# A minibinder for a STAS/SEC14 domain, substitution by substitution

The surface covered by the binder was a largely hydrophobic stretch of strands, flanked by helices and loops bearing both apolar and polar side chains. It belonged to a STAS/SEC14 domain-containing protein from Chryseolinea soli. The starting design, a 72-residue helical minibinder, laid its short, aromatic second helix into this surface, with its third helix alongside.

Target sequence: MQLFFETDYIIISYDKANQVLVGKWKIAPTSAEFREGMNSLIAAMEHFKTGKILTDTTYLGTIHPNDQRWSATEWKQRATKVGYSKIAIIIPADVFTQMAVEDTINQLESPLLFAYFNNTEDAIDWIK

Starting binder sequence: SKERIERFYKLFQEFLQKFSFIFIFFYPDEDDEDFKEFIRVLLKNFLKKNGVSDDEIPFGQDLFFEYLKEQQ

Predicted complex (target, then binder):
């Protein structure tokens, strides 16, 4: 694991063996901190030339709808230009269970370029 | 009817609160069909667990995406 960027609210590292960026949200960020962290993920993708992201959102909390829309539109478009291809998202274990994520995915006919997990080991196994 | 729609709107608010983590990198709109299909299945399961009959599910799914457009 090679450290790329760390603040009070996010740590971004590169797993060279699996060619995966690993972002971990350390605390619930402000709107500005959320967007800075997301933009730093783009910088890391460009730097390491990988489109695979594992992000641990266990402590991320609730994100404002404007920031969700920004991440789904502007951020996604910019990330795609630098090679974004696949994301594994770690969420709190109780949320993972309540969402029935595994059952939902099993009902889909097409493979997704995103997936939700309740632990890092399963997320790495899926994205690598 | 207005009462039918208001019942669904309350369920949508509960759904969005409970599953807020899903929308970090994705917003359900017409440009991301894979995400939209994932949301349709997840919403279906949520609505069924909350007592919505199978014949009401397609209406609720379509209404949800219109509801999200209005929340801008």
């Amino acid at each position: 694991m090679q450290l790329f960027f760390e603040t009070d609210y996010i740590i971004i590292s590169y797993d060279k063996a699996n060619q995966v960026l690993v972002g971990k949200w350390k605390i619930a960020p402000t709107s500005a901190e959320f967007r800075e962290g997301m933009n730093s993920l783009i910088a890391a993708m460009e730097h390491f030339k990988t489109g695979k992201i594992l992000t641990d959102t266990t402590y991320l909390g609730t994100i404002h709808p404007n920031d969700q829309r920004w991440s789904a539109t502007e951020w996604k478009q910019r990330a795609t230009k630098v090679g974004y291809s696949k994301i594994a998202i770690i969420i709190p274990a109780d949320v993972f269970t309540q969402m029935a994520v595994e059952d939902t995915i099993n009902q889909l006919e097409s493979p997704l370029l995103f997936a939700y997990f309740n632990n890092t080991e399963d997320a790495i196994d899926w994205i690598k | 009817s207005k009462e039918r729609i208001e019942r669904f709107y309350k369920l949508f608010q509960e759904f969005l609160q409970k599953f807020s983590f899903i929308f970090i990198f994705f917003y359900p709109d017409e440009d991301d069909e894979d995400f939209k299909e994932f949301i349709r299945v997840l919403l279906k399961n949520f609505l069924k667990k909350n007592g919505v009959s199978d014949d009401e599910i397609p209406f609720g799914q379509d209404l949800f995406f219109e509801y999200l457009k209005e929340q801008q």

All structures and binding outcomes here were estimated by computation, and none was measured. Each trial put substitutions into the current lead, initially the starting design, and was compared with it. Substitutions always refer to binder residues.

## Trial 1: F38K/N45V

F38K/N45V reduced predicted binding. In helix 3, the binder's F38 had rested against target T104, L108, F114 and Y116, while its N45 only grazed target T104 and Q107. The variant could not be placed reliably, so its new contacts were unknown, and the loss could not be assigned to either substitution.

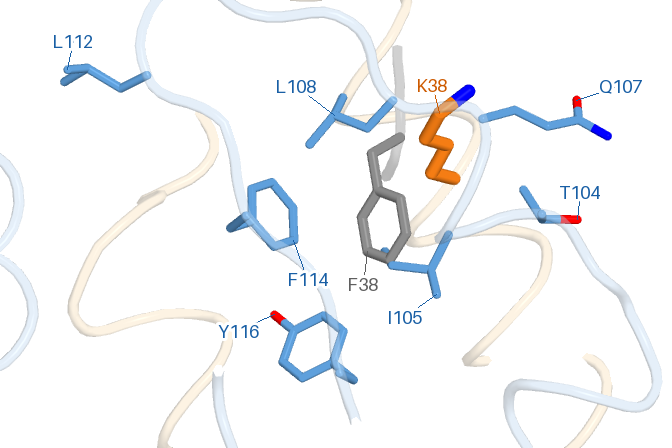
F38K, with the old side chain in gray, the new one in orange and target residues, including T104, L108, F114 and Y116, in blue. These views use one predicted model apiece and draw its polar contacts as dashes; only those that persist from model to model count as bonds in the text.

## Trial 2: F26L/F38E

With F26L/F38E, computed binding went down. The binder's F26, in the loop after helix 2, had touched target I87 and F114, sharing the latter with the ring at position 38. No dependable binding mode emerged. Removing both rings and bringing a carboxylate to an apolar patch may have been too costly.

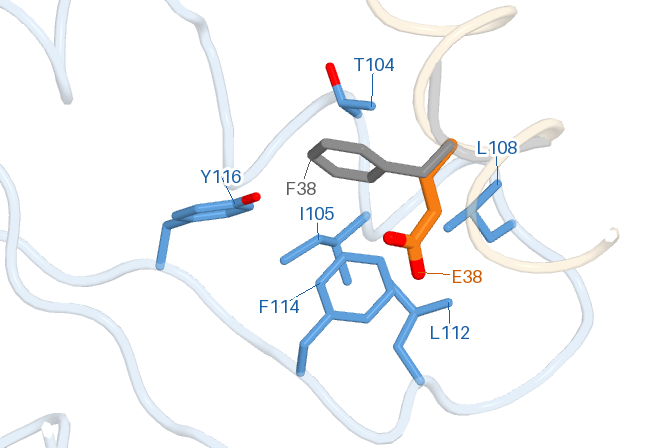
F38E, with the variant laid onto the earlier design's pose, near target T104, L108, F114 and Y116.

## Trial 3: F19D/F26D/L42Q

Predicted binding was reduced by F19D/F26D/L42Q. The binder's F19, just before helix 2, had lain against target Q98 and M99, its F26 against I87 and F114, and its L42, in helix 3, against M99. The variant's position was uncertain, plausibly because three hydrophobic side chains had given way to groups that prefer water.

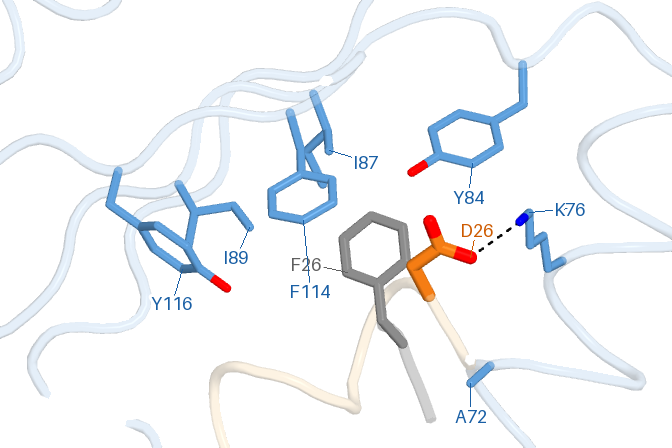
F26D, shown with target K76, I87, F114 and Y116.

## Trial 4: F21H/Q72Y

F21H/Q72Y left predicted binding about unchanged, and neither was kept. In helix 2, histidine retained the phenylalanine's contacts with target T57, I91 and P92, lost V95, and hydrogen-bonded to the T57 backbone. The binder's terminal tyrosine bonded to target R69, which glutamine had only brushed. Losses elsewhere, including a salt bridge to target K76, may have offset these gains.

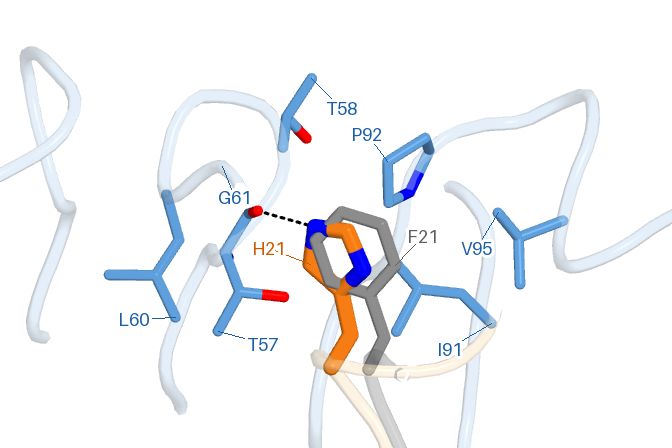
F21H among target T57, I91, P92 and V95.

## Trial 5: F26H/F38Y/L42F

Computed binding held roughly steady with F26H/F38Y/L42F, so the current lead stayed. The binder's H26 kept target F114 but lost I87, its Y38 settled against target L112 and F114, and its F42 reached target Y116 as well as M99. Having rings at all three positions probably preserved enough packing despite the rearrangement.

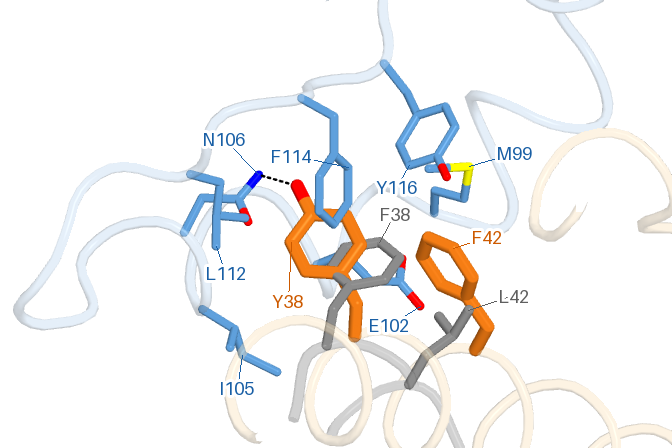
F38Y and L42F, shown with target M99, L112, F114 and Y116.

## Trial 6: F21Y/Q72R

F21Y/Q72R made no clear difference to predicted binding and was set aside. Tyrosine kept all the old ring's contacts, added target T57, and hydrogen-bonded to the target backbone at T58 and G61. Arginine, like glutamine before it, hardly reached target R69. The new bonds may only have repaid the cost of taking a hydroxyl out of water.

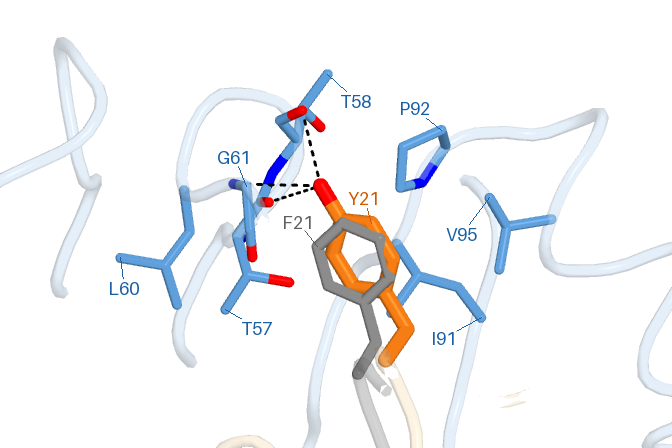
F21Y among target T57, T58, G61, I91 and V95.

## Trial 7: F23R/Y27V

After F23R/Y27V, computed binding went down. The binder's F23, in helix 2, had leaned on target Q68, and its loop residue Y27 on target R69. The variant had no trustworthy placement. Broad rings can cover the aliphatic stems of such polar residues, and an added arginine near target R69 might also have been repelled.

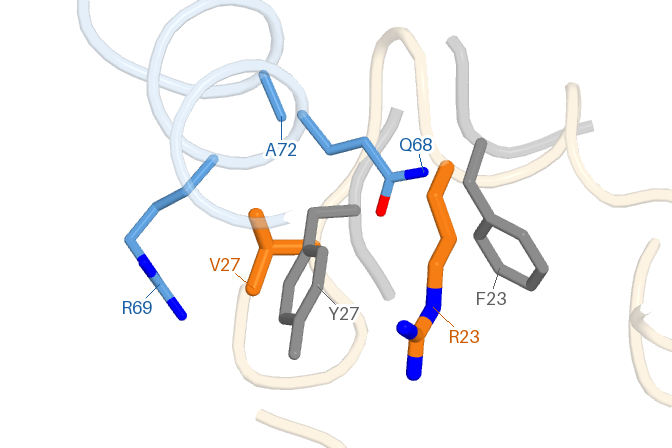
Y27V and F23R beside target Q68, R69 and A72.

## Trial 8: F23D/F26M/Q72H

F23D/F26M/Q72H lowered predicted binding. It removed one ring from target Q68 and another from target I87 and F114, and changed a terminal residue that had little contact. The modelled complex was too uncertain to read. The lost rings seemed the likelier cause, since other changes at binder position 72 had been tolerated.

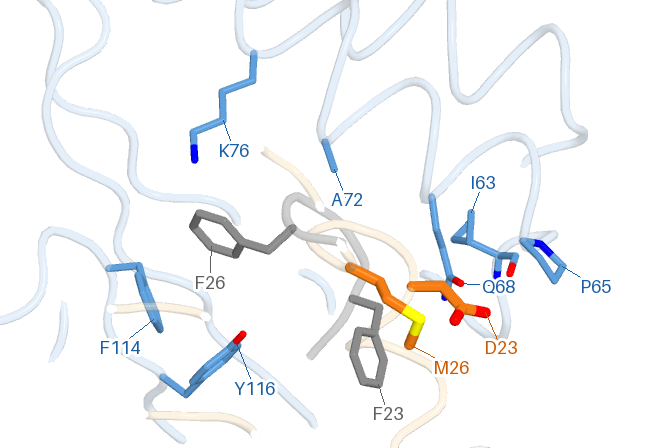
F26M and F23D, with the variant laid onto the earlier design's pose, near target P65, Q68, K76 and F114.

## Trial 9: I24V/F25L/Y27W

Computed binding fell with I24V/F25L/Y27W. In helix 2, the binder's I24 had fitted against target F34, T57 and L60, and its F25 against target M38, T55, I87 and I89. No reliable pose remained. Shrinking both side chains could have underfilled this hydrophobic centre, though the bulkier tryptophan near target R69 may also have mattered.

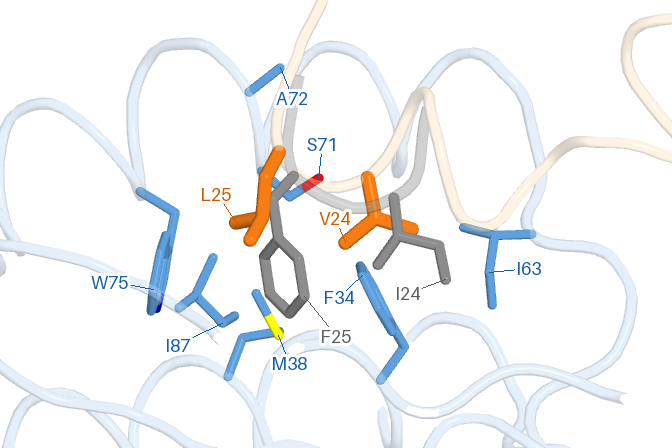
F25L and I24V among target F34, M38, W75 and I87.

## Trial 10: D32Q/F35V/F38Q

The D32Q/F35V/F38Q variant had reduced predicted binding. The binder's loop residue D32 had formed a salt bridge with target K76, and both helix 3 phenylalanines had met target F114. The variant could not be positioned with confidence, perhaps because a charge pair and much apolar surface were removed at once.

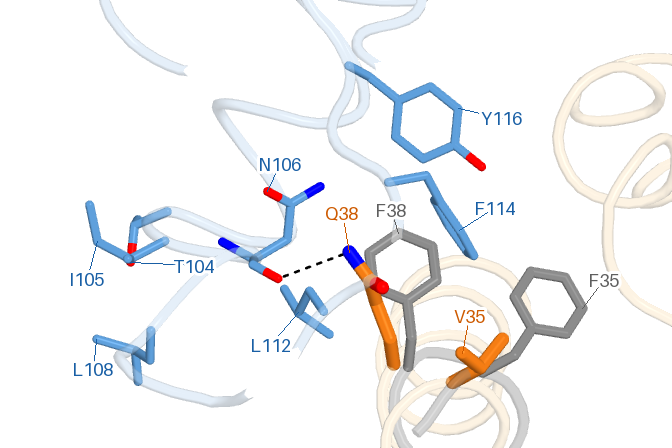
F38Q and F35V, shown with target T104, L108, L112 and F114.

## Trial 11: K18E/F19L/F38L

K18E/F19L/F38L sent computed binding down. The binder's K18, at the end of helix 1, and its F19 had both touched target Q98, while its F38 had spanned from target T104 to Y116. With no convincing pose, the charge reversal could not be separated from the replacement of two rings by leucine.

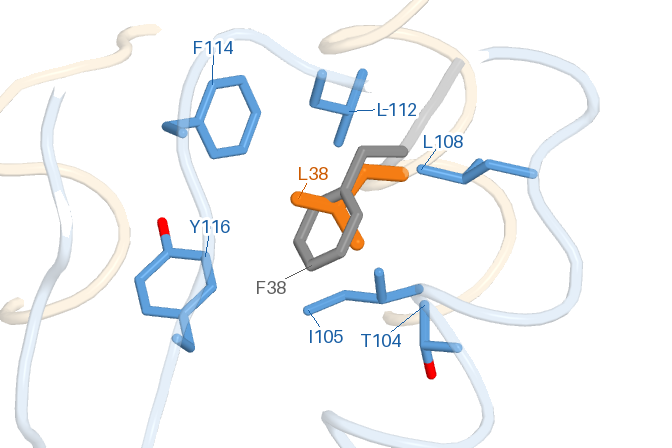
F38L near target T104, L108, F114 and Y116.

## Trial 12: F19L/D32N

Predicted binding was essentially unchanged by F19L/D32N, and the starting design remained the current lead. Leucine kept target M99 but released Q98, which hydrogen-bonded to the binder's K18. Asparagine gave up the salt bridge to target K76. Neither that bridge nor the ring at binder position 19 appeared essential, suggesting that the other substitutions had mattered in trials 10 and 11.

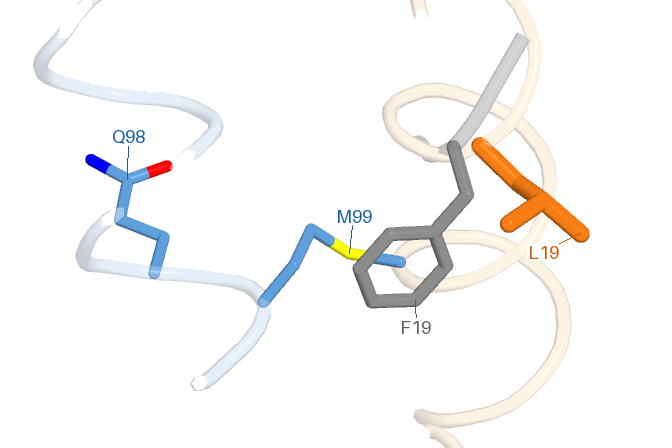
F19L beside target Q98 and M99.

## Trial 13: L16M/K18F/F19Y

L16M/K18F/F19Y improved predicted binding by a large margin and became the current lead. In helix 1, the binder's L16 had made no lasting contact, whereas M16 hydrogen-bonded through its backbone to target Q68. The old packing of binder positions 18 and 19 loosened, with F18 only skimming target V95 and Y19 skimming target Q98 and M99.

Nearby, the binder's Q17 and S20 came against target T62, and that serine bonded to the backbone of target I63, although binder I22 lost its backbone bond to target Y116. The gain therefore seemed to come from a reseating of this segment, and no single substitution could be credited.

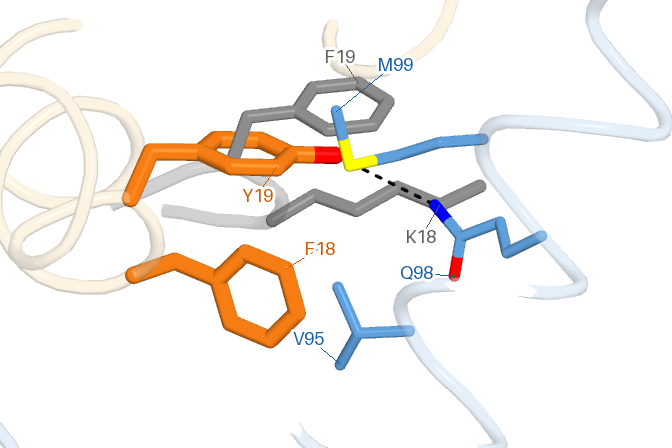
F19Y and K18F, shown with target V95, Q98 and M99.

## Trial 14: F38K/E56D

With F38K/E56D, computed binding stayed about level, and the pair was not adopted. In the current lead, F38 had touched target M99, T104 and L108. Lysine lay along target T104, I105, Q107 and L108, presumably using its methylene chain, while binder position 56 in helix 4 stayed off the interface. Unlike in trial 1, lysine was tolerated, but both the background and the accompanying substitution differed.

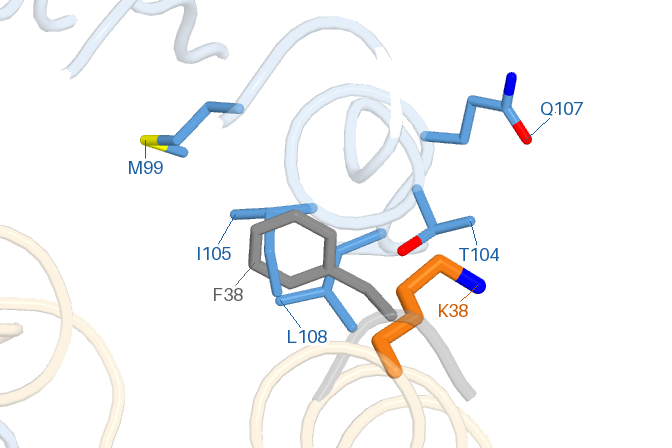
F38K near target T104, I105, Q107 and L108.

## Trial 15: F38K/I39L/D55E

Computed binding went up with F38K/I39L/D55E, and all three were carried forward. Lysine kept target T104 and L108 and exchanged M99 for Q107. The binder's backbone gained hydrogen bonds from F21 to target Y116 and from F25 to target K76.

Binder positions 39 (helix 3) and 55 (helix 4) had no persistent target contact before or after. Since F38K had brought no gain alongside E56D, these two may have helped indirectly, but the contacts did not show how.

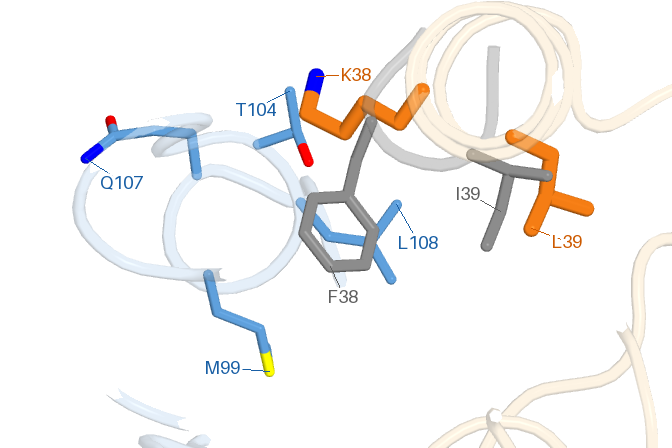
F38K and I39L, shown with target M99, T104, Q107 and L108.

## Trial 16: E30P/N45V

E30P/N45V reduced predicted binding and was dropped. Valine met target E102, where asparagine had made no stable contact, and the binder's K49 gained a salt bridge to the same glutamate. However, the backbone bonds to target Y116 and K76 disappeared. Proline, itself off the interface, may have constrained the loop before helix 3. Valine, a poor helix former also present in trial 1, was equally suspect.

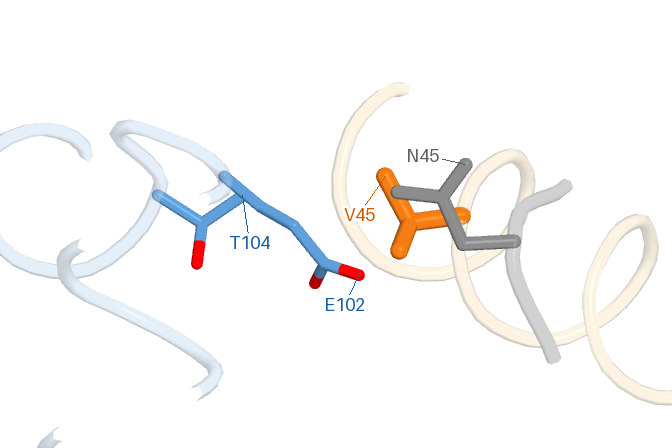
N45V beside target E102 and T104.

## Trial 17: Q13E/K38H

Predicted binding was improved by Q13E/K38H, which became the current lead. Histidine kept lysine's contacts with target T104 and L108, left Q107, and both packed against and hydrogen-bonded to Y116. The binder's F21 gained target T57 and I89, although the two backbone bonds from trial 15 were lost. Binder position 13, in helix 1, stayed clear of the target, making the polar ring the likelier contributor, though it was not tested alone.

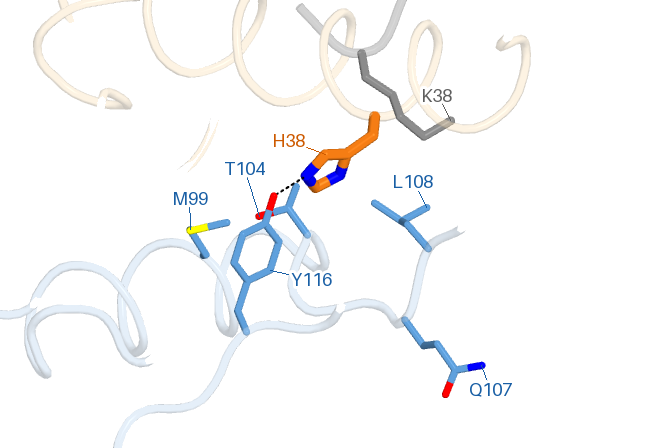
K38H near target T104, Q107, L108 and Y116.

## Trial 18: I24F/L42Y

Computed binding went down sharply with I24F/L42Y. The binder's I24 had nestled against target F34, I63 and Q68, with its backbone bonded to target S71 and A72, while its L42 had covered target M99 and T104. No credible pose was found. Either larger ring might have crowded a site that was already well filled.

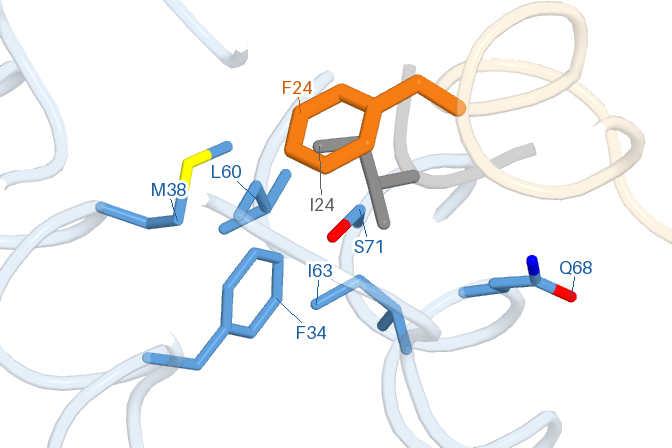
I24F among target F34, M38, I63, Q68 and S71.

## The resulting design

The best design overall came from trial 17, with predicted binding far better than at the start and a confidently modelled interface. Relative to the starting sequence, it carried Q13E/L16M/K18F/F19Y/F38H/I39L/D55E.

Final binder sequence: SKERIERFYKLFEEFMQFYSFIFIFFYPDEDDEDFKEHLRVLLKNFLKKNGVSDEEIPFGQDLFFEYLKEQQ

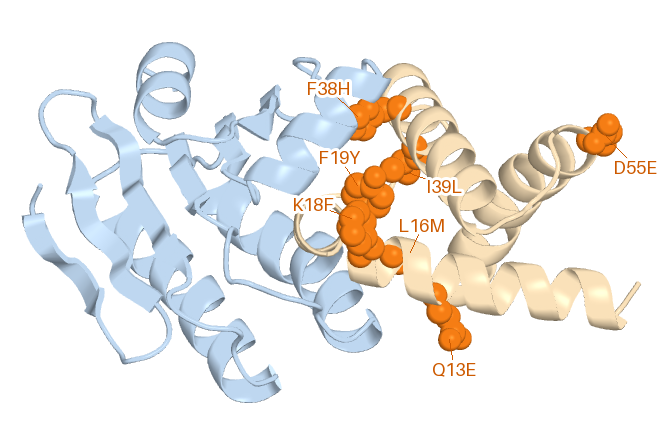
The whole final complex, with the target in pale blue, the binder in pale orange and side chains that differ from the start as orange spheres.

## What the predictions favored

The predictions favored a hydrophobic helix 2 at the centre of the interface. Binder F21 lay against target I89, I91 and V95, binder I24 against target F34 and I63, and binder F25 against target M38, W75 and I87. Position 21 accepted other rings without gain, whereas both variants that resized I24, one also shrinking F25, fared worse. Around this centre, rings were favored at binder positions 23 and 27, over target Q68 and R69, and at 26 and 35, over target F114.

The largest predicted gain came with binder M16, F18 and Y19 together, accompanied by new contacts to target T62, I63 and Q68. In helix 3, the best design had histidine at position 38, combining packing with a hydrogen bond to target Y116, and leucine at 42 against target M99. Lysine also served at 38 in the later background.

The predictions disfavored stripping several interface rings at once, placing acids at binder positions 19, 23, 26 or 38, and both combinations containing N45V. Extra hydrogen bonds from binder positions 21 and 72 brought no net benefit. Because every trial changed several residues, these preferences were firmer for the combinations than for any single substitution.